# Stepwise mutation of a nanobody against a CHY-type domain

The target is a bacterial CHY-type domain-containing protein.

Target sequence: MERPVVRGAVVDDETRCAHYHGPSDIIAIKFRCCGEFYPCFRCHQDAADHPIERWPIADQEQPAVLCGACGHVLTVRGYLDSSGCPSCSAQFNERCALHHHLYFEPASV

Starting nanobody, numbered sequentially along the chain: QVQLQESGGGLVQPGGSLRLSCAASGFTVSSSDLSWVRQAPGEGREWVSDIYSEGGYTFYADSVKGRFTIARDNVKNTLYLLMDSLKSDDTAVYYCARDTFTYYGDYYTYETHWGQGTQVTVSS

Computed backbone of the complex, before any changes:
């Protein structure tokens, strides 16, 4: 099982980056606009020459979130419904939950 | 126009304390997502603390958790970073930062507004 290549200012093998590199900063996001994995939206913006496109609600089954601790790739829905990796139990940083709207179209109220 | 101005940096011994201030104009701190970001010599910018308009939730980088406190004063329209138990590794220029997002459909762009920074030096 090959890990996706993660682009951006990556600082270790668990996809921590220059912007966010605490113990729980272990995810990378596949961006809809380019199909590339980056640790965060800031890494994407620093490297890319295009606007960020969010994943629409219709695409929540897309495998777009990499757990850097074990290499498991979650669907958008699987990631939004969890606080940690279902494969290795590593906890995700709760700050990322407040950034979901930067990667994924929010559900209707 | 959006402006941010930091102050309160200085030279302090290890174990010491400082309070940084970020005076804001052109926007309301209570309705904004705001950050303290630091940059040590030869390093990238590290987001060390955030405060979100949603719920007033706060977050801290693990390197500063338990030592730093982010706060805002809505009357003075000012963001603060209270820094305790300072270590030499905390030496950096500290910036306050505000992201502004522009959405159109499933696309967005963003712009980060930065202050000019305030130097914090922790020296034994």
């Amino acid at each position: 099982m090959e890990r996706p290549v993660v682009r951006g200012a990556v600082v270790d093998d668990e996809t921590r980056c220059a912007h966010y590199h605490g113990p729980s900063d272990i995810i990378a996001i596949k961006f809809r606009c380019c199909g590339e994995f980056y640790p965060c939206f800031r890494c994407h913006q620093d490297a890319a020459d295009h606007p960020i496109e969010r994943w629409p609600i219709a695409d929540q089954e897309q495998p777009a979130v990499l757990c850097g601790a074990c290499g498991h790739v979650l669907t958008v829905r699987g990631y939004l419904d969890s606080s940690g990796c279902p494969s290795c139990s590593a906890q995700f940083n709760e700050r990322c939950a407040l950034h979901h709207h930067l990667y994924f179209e929010p559900a209707s109220v | 126009q959006v402006q941010l101005q930091e102050s309160g940096g200085g030279l302090v011994q290890p174990g010491g304390s400082l309070r940084l201030s970020c005076a804001a104009s052109g926007f309301t701190v209570s309705s904004s997502d705001l950050s303290w970001v630091r940059q040590a010599p030869g390093e990238g910018r590290e987001w060390v603390s955030d405060i979100y308009s949603e719920g007033g939730y706060t977050f801290y980088a693990d390197s500063v958790k338990g030592r730093f406190t982010i706060a805002r004063d809505n009357v003075k329209n000012t963001l603060y970073l209270l820094m305790d138990s300072l270590k030499s590794d905390d030496t950096a220029v500290y910036y306050c930062a505000r992201d502004t997002f522009t959405y159109y459909g499933d696309y967005y762009t963003y712009e980060t507004h930065w202050g000019q920074g305030t130097q914090v030096t922790v020296s034994s």

All structures and binding effects described here are computed, not measured.

## Step 1

In the binder's CDR3, Tyr103 rests against target Arg54, while Asp106 pairs with that arginine's backbone near the like-charged target Glu105. What do Tyr103Gln and Asp106Glu do?

Result: The pair is predicted to diminish binding, and no reliable pose emerges. Glutamine may give up aromatic packing while glutamate preserves the repulsion.

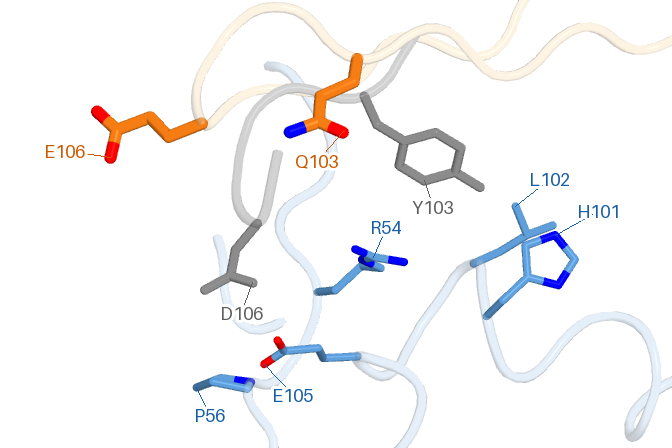
Asp106Glu and Tyr103Gln overlaid on the parent pose, with old side chains gray, new ones orange and target residues, including Arg54 and Glu105, blue. Only one of the repeated predictions is pictured each time, with dashes for its possible hydrogen bonds; the description keeps to bonds found in a majority of the models.

## Step 2

In CDR2, Tyr52 contacts target Leu98 and hydrogen-bonds to His99, and Phe59 covers target Glu94, Arg95 and Leu98. In CDR3, Phe101 meets target Phe41 and Leu102, and Thr109 meets target Pro51. How do Tyr52Ile, Phe59Tyr, Phe101Leu and Thr109Asn fare?

Result: They are predicted to diminish binding greatly. Removing two aromatic rings from the target's helices may be costly, but no dependable structure shows this.

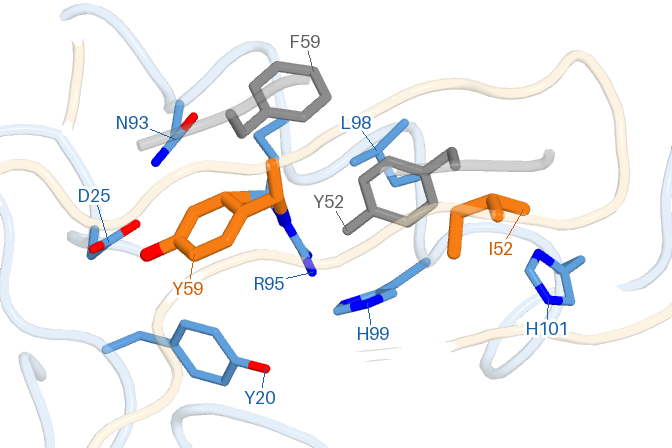
Phe59Tyr and Tyr52Ile near target Arg95, Leu98 and His99.

## Step 3

Binder Tyr107 hydrogen-bonds to target Glu53, Asp106 lies near target Glu105, and Phe59 covers the target's Arg95 patch. What follows from Phe59Ser, Asp106Tyr and Tyr107Leu?

Result: This set is predicted to boost binding, and the variant becomes the parent sequence. Ser59 still touches target Arg95, which gains a hydrogen bond to the backbone of binder Trp47. Leu107 lies against target Glu53, and Tyr106 keeps the backbone pairing while reaching target Pro56. Relief of charge repulsion may contribute.

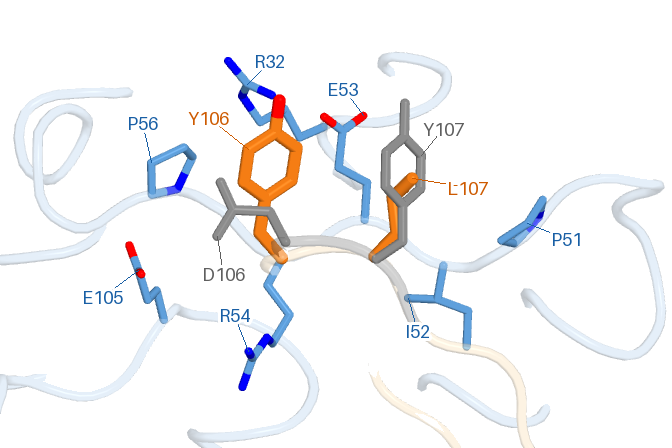
Asp106Tyr and Tyr107Leu beside target Glu53, Arg54, Pro56 and Glu105.

## Step 4

Binder Tyr103, Tyr106 and Leu107 contact the target stretch holding Glu53, Arg54 and Pro56. What happens with Tyr103Glu, Tyr106Gly and Leu107Tyr?

Result: The mutations are predicted to diminish binding sharply, leaving the pose uncertain. Glutamate could attract Arg54, but perhaps not enough to replace the lost ring packing.

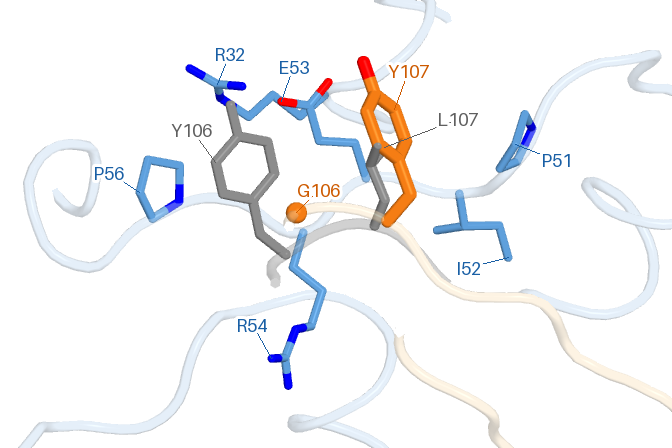
Tyr106Gly and Leu107Tyr near target Glu53, Arg54 and Pro56.

## Step 5

In CDR3, Asp99 forms a salt bridge with target Arg42, which binder Thr112 grazes. Binder Tyr108 nestles among target Ile52, Arg54 and Leu102, hydrogen-bonding to the backbones of Ile52 and Leu102. What do Asp99Gln, Tyr108Trp and Thr112Glu do?

Result: Together they are predicted to diminish binding severely. With no trustworthy pose, a broken salt bridge and crowding by tryptophan are only plausible causes.

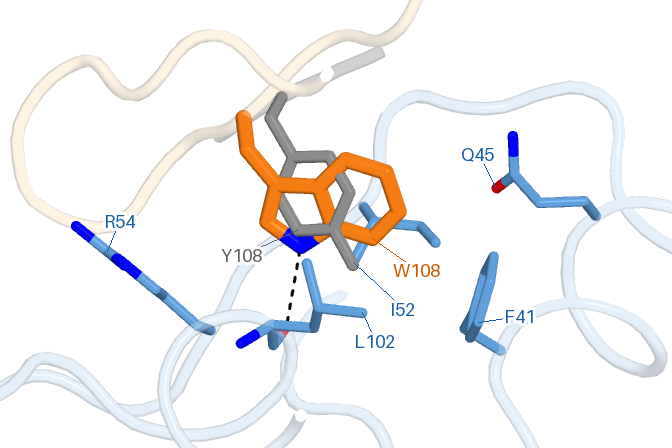
Tyr108Trp among target Phe41, Ile52, Arg54 and Leu102.

## Step 6

Binder Phe101 touches target Phe41 and Leu102, while the backbones of Gly105 and Tyr106 bond to target Arg54. How do Phe101Gly, Gly105Trp and Tyr106Asp compare?

Result: They are predicted to diminish binding greatly, and the nanobody cannot be placed reliably. Lost hydrophobic contact, a constrained loop and renewed charge repulsion could all contribute.

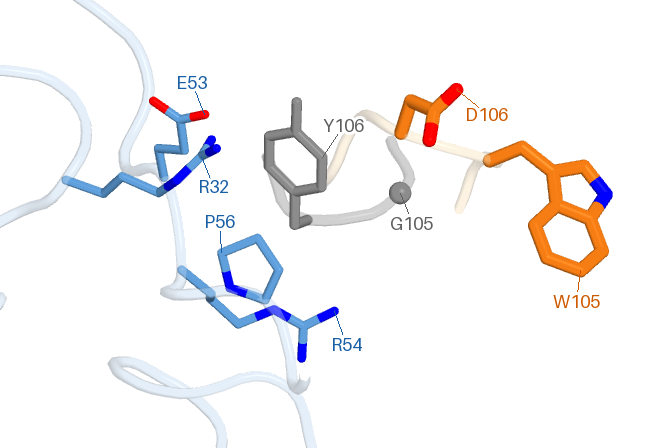
Tyr106Asp and Gly105Trp overlaid on the parent pose near target Arg54 and Pro56.

## Step 7

Binder Leu107 leans on target Glu53, and Tyr110 lies against target Phe41, Gln45 and Ile52. What is the effect of Leu107Tyr and Tyr110Phe?

Result: The pair is predicted to boost binding and is carried forward. Tyr107 regains its hydrogen bond to target Glu53 and reaches Pro51, while Phe110 keeps the old contacts. Either the added contacts or the removal of a hydroxyl from a largely nonpolar patch may help.

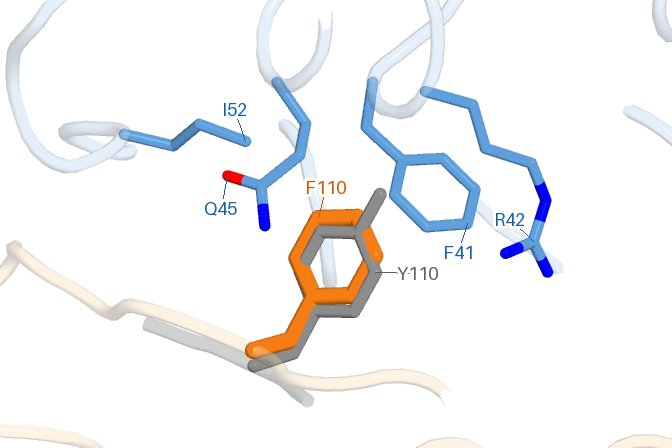
Tyr110Phe beside target Phe41, Gln45 and Ile52.

## Step 8

Binder Ser59 touches target Arg95, Gly105 grazes target Arg54, Tyr106 meets target Pro56 and Glu105, and Phe110 sits by target Phe41. What about Ser59Phe, Gly105Tyr, Tyr106Asp and Phe110Tyr?

Result: This combination is predicted to diminish binding steeply and yields no credible pose. It amounts to the starting sequence plus Gly105Tyr, suggesting that the loop tolerates bulk at 105 poorly.

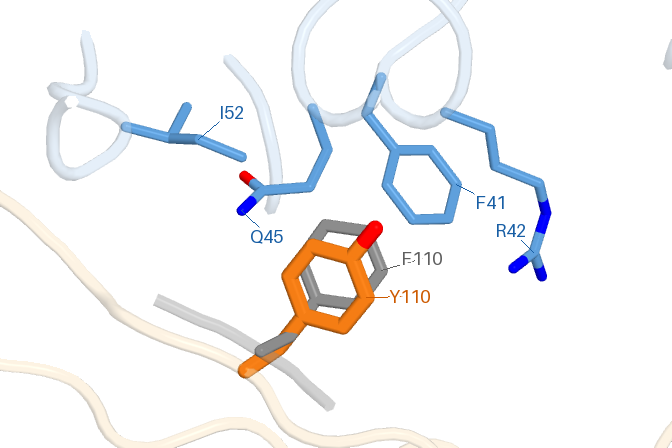
Phe110Tyr beside target Phe41, Gln45 and Ile52.

## Step 9

Binder Tyr108 and Phe110 both contact target Ile52, and Ser59 contacts target Arg95. What do Ser59Phe, Tyr108Val and Phe110Val do?

Result: Predicted binding is about unchanged, so the parent sequence stays. Phe59 adds target Leu98. Val108 keeps its packing partners but loses the bond to target Leu102, and Val110 retains target Phe41 and Gln45 but releases Ile52. Gains and losses may cancel.

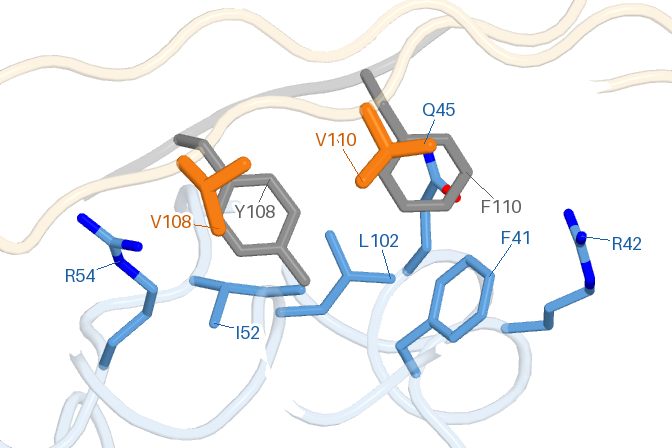
Tyr108Val and Phe110Val among target Phe41, Gln45, Ile52 and Leu102.

## Step 10

Binder Tyr52 bonds to target His99, Tyr57 brushes target Leu98, Tyr104 touches target Pro51, and Tyr106 meets target Pro56 and Glu105. How do Tyr52Thr, Tyr57Gly, Tyr104Arg and Tyr106Asn fare?

Result: They are predicted to leave binding much the same and are not kept. Thr52 touches only target Leu98, and Arg104 finds no lasting partner. Asn106 hydrogen-bonds to target Arg54 and Glu105, possibly compensating.

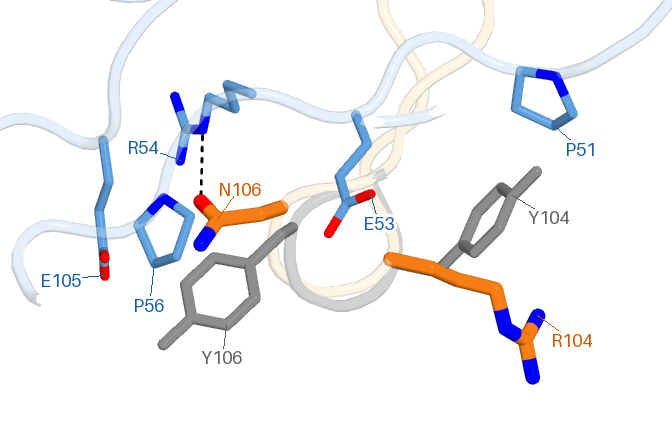
Tyr106Asn and Tyr104Arg with target Pro51, Arg54 and Glu105.

## Step 11

Binder Tyr52 and Tyr107 hydrogen-bond to target His99 and Glu53 respectively, and Phe110 abuts target Phe41 and Ile52. What follows from Tyr52Ser, Tyr107Asp and Phe110Glu?

Result: The set is predicted to diminish binding drastically. No firm pose emerges, but one new carboxylate would probably face Glu53 and the other a nonpolar surface, both unfavorable settings.

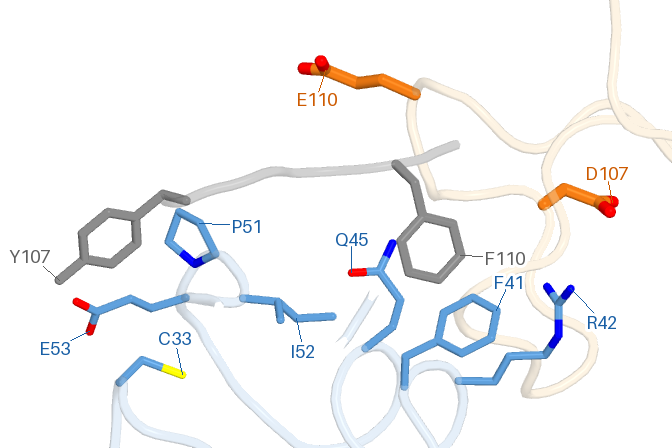
Tyr107Asp and Phe110Glu overlaid on the parent pose near target Phe41, Ile52 and Glu53.

## Step 12

Binder Tyr106, Tyr107 and Tyr108 run along the target from Pro51 to Pro56, while Ser59 touches target Arg95. What do Ser59Phe, Tyr106Gly, Tyr107Ser and Tyr108Leu do?

Result: They are predicted to diminish binding greatly, with no convincing placement. Stripping three consecutive rings may leave this segment poorly supported, although Phe59 could share the blame.

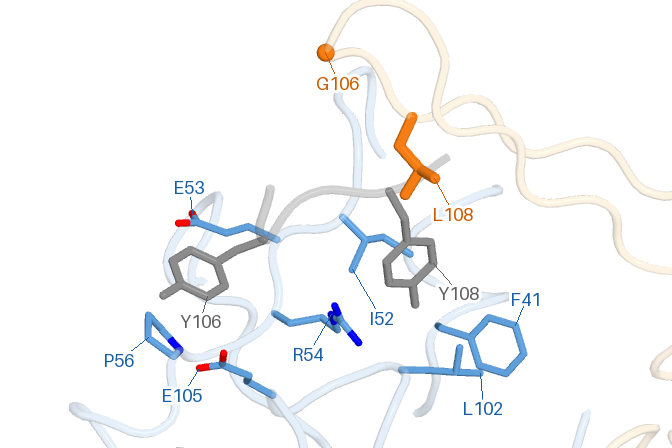
Tyr108Leu and Tyr106Gly overlaid on the parent pose near target Ile52, Arg54 and Leu102.

## Step 13

Binder Ser59 meets target Arg95, and Tyr108 bonds to the backbone of target Leu102. What happens with just Ser59Phe and Tyr108Val?

Result: The pair is predicted to diminish binding. Phe59 adds target Glu94 and Leu98, but the Leu102 bond disappears, as does the bond from binder Trp47 to Arg95. Step 9 differs only by Phe110Val, so valine at 110 appears helpful in this background.

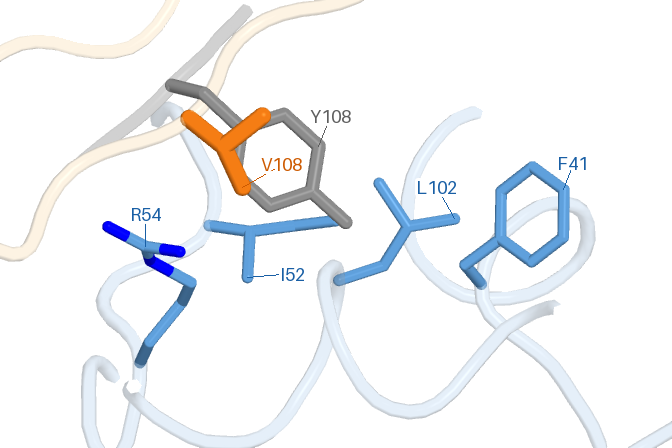
Tyr108Val among target Phe41, Ile52, Arg54 and Leu102.

## Step 14

Binder Asp99 pairs with target Arg42, Tyr104 touches target Pro51, and Tyr107 bonds to target Glu53. How do Asp99Tyr, Tyr104Phe and Tyr107Trp compare?

Result: These mutations are predicted to diminish binding. Tyr99 hydrogen-bonds to Arg42, Phe104 has no stable contact, and Trp107 spreads onto target Cys33 and Ile52 without bonding to Glu53. Broader packing probably fails to repay the lost salt bridge and Glu53 bond.

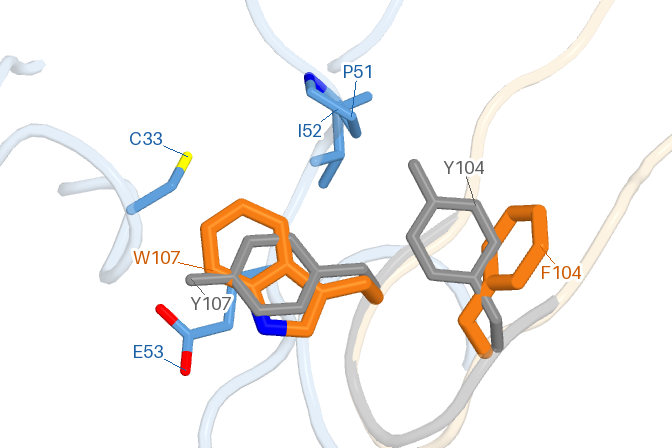
Tyr107Trp and Tyr104Phe with target Cys33, Pro51, Ile52 and Glu53.

## Step 15

Binder Ser59 rests on target Arg95, and Tyr106 on target Pro56 and Glu105. What is the effect of Ser59Phe and Tyr106Gly?

Result: They are predicted to diminish binding sharply, and the pose is unresolved. Bulk at 59 and a looser CDR3 may combine badly, but neither mutation is isolated.

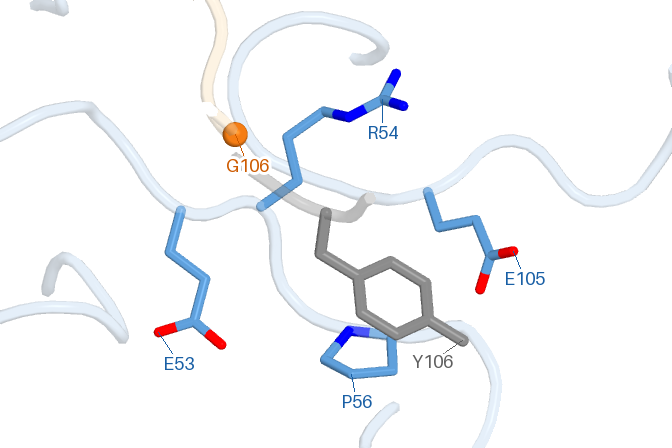
Tyr106Gly overlaid on the parent pose near target Arg54, Pro56 and Glu105.

## Step 16

Binder Tyr106 and Tyr108 pair with the backbones of target Arg54 and Ile52, Thr109 touches target Pro51, and Phe110 meets target Phe41, Gln45 and Ile52. What do Tyr106Gly, Tyr108Val, Thr109Ile and Phe110Val do?

Result: The set is predicted to boost binding, giving a new parent sequence. Gly106 and Val108 keep the backbone pairing, Ile109 grazes Pro51, and Val110 stays against Phe41. Binder Phe101 and Tyr103 now engage target His101, although Phe101 leaves target Phe41 and Tyr52 leaves target His99. Smaller side chains may let CDR3 settle differently. The contacts do not explain why Gly106 fares so differently here, though its neighbors and Ser59 may matter.

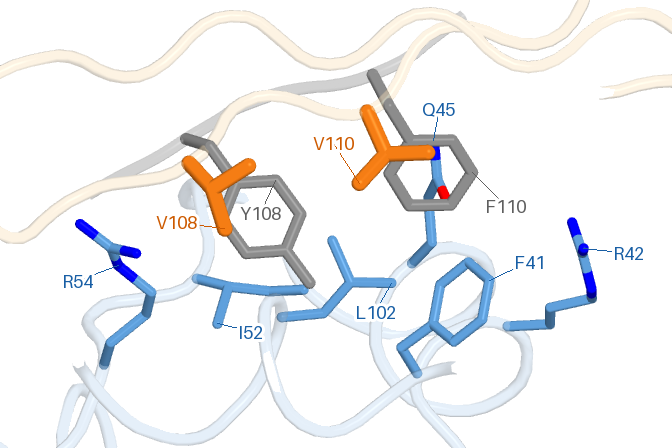
Tyr108Val and Phe110Val among target Phe41, Gln45, Ile52 and Leu102.

## Step 17

Binder Tyr103 lies on target Arg54 and bonds to His101, while Ile109 skims target Pro51. What follows from Tyr103Ser and Ile109Phe?

Result: The pair is predicted to diminish binding. Phe109 settles on Pro51, but Ser103 scarcely reaches Arg54 and loses the His101 bond. Binder Val108 also loses packing against target Ile52 and Leu102, suggesting a wider shift in the loop.

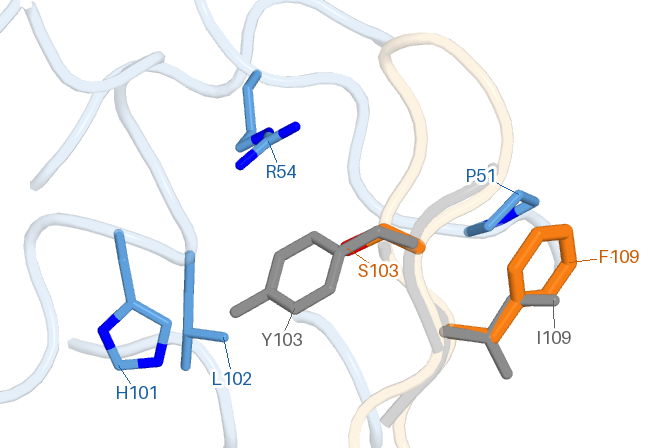
Tyr103Ser and Ile109Phe with target Pro51, Arg54 and His101.

## What the target wants from a binder

The best design comes from step 16: QVQLQESGGGLVQPGGSLRLSCAASGFTVSSSDLSWVRQAPGEGREWVSDIYSEGGYTSYADSVKGRFTIARDNVKNTLYLLMDSLKSDDTAVYYCARDTFTYYGGYVIVETHWGQGTQVTVSS

It carries Phe59Ser, Asp106Gly, Tyr108Val, Thr109Ile and Tyr110Val. Together these are predicted to boost binding greatly over the start, with moderate confidence in the modelled interface.

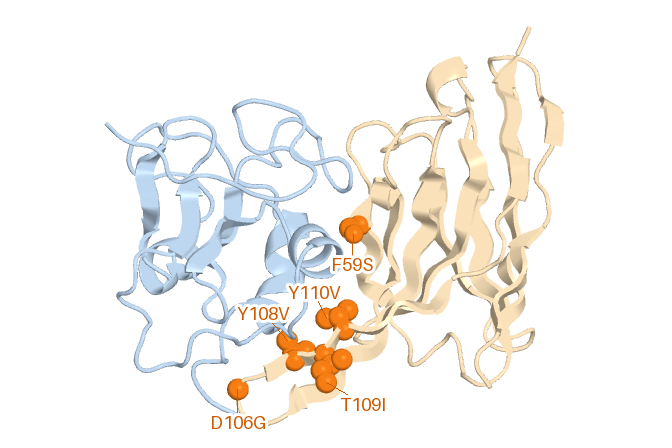
The final complex, with the target pale blue, the binder pale orange and side chains that differ from the start as orange spheres.

The predictions favor a CDR3 whose backbone at 106 and 108 pairs with target Arg54 and Ile52, supported by salt bridges from binder Asp99 and Asp50 to target Arg42 and Arg95. Framework Glu46 and Trp47 hold the target's His19 to His21 loop, though neither they nor Asp50 are varied.

On the binder, the predictions favor aromatic rings at 101, 103 and 107, a small serine at 59 and glycine at 105. Compact valines at 108 and 110 are favored in combination with Gly106 and Ile109. Bulk at 105, acidic residues at 106, 107 or 110, and replacement of Asp99 or Tyr103 all accompany weaker predicted binding, although these cautions rest on mutations made in groups.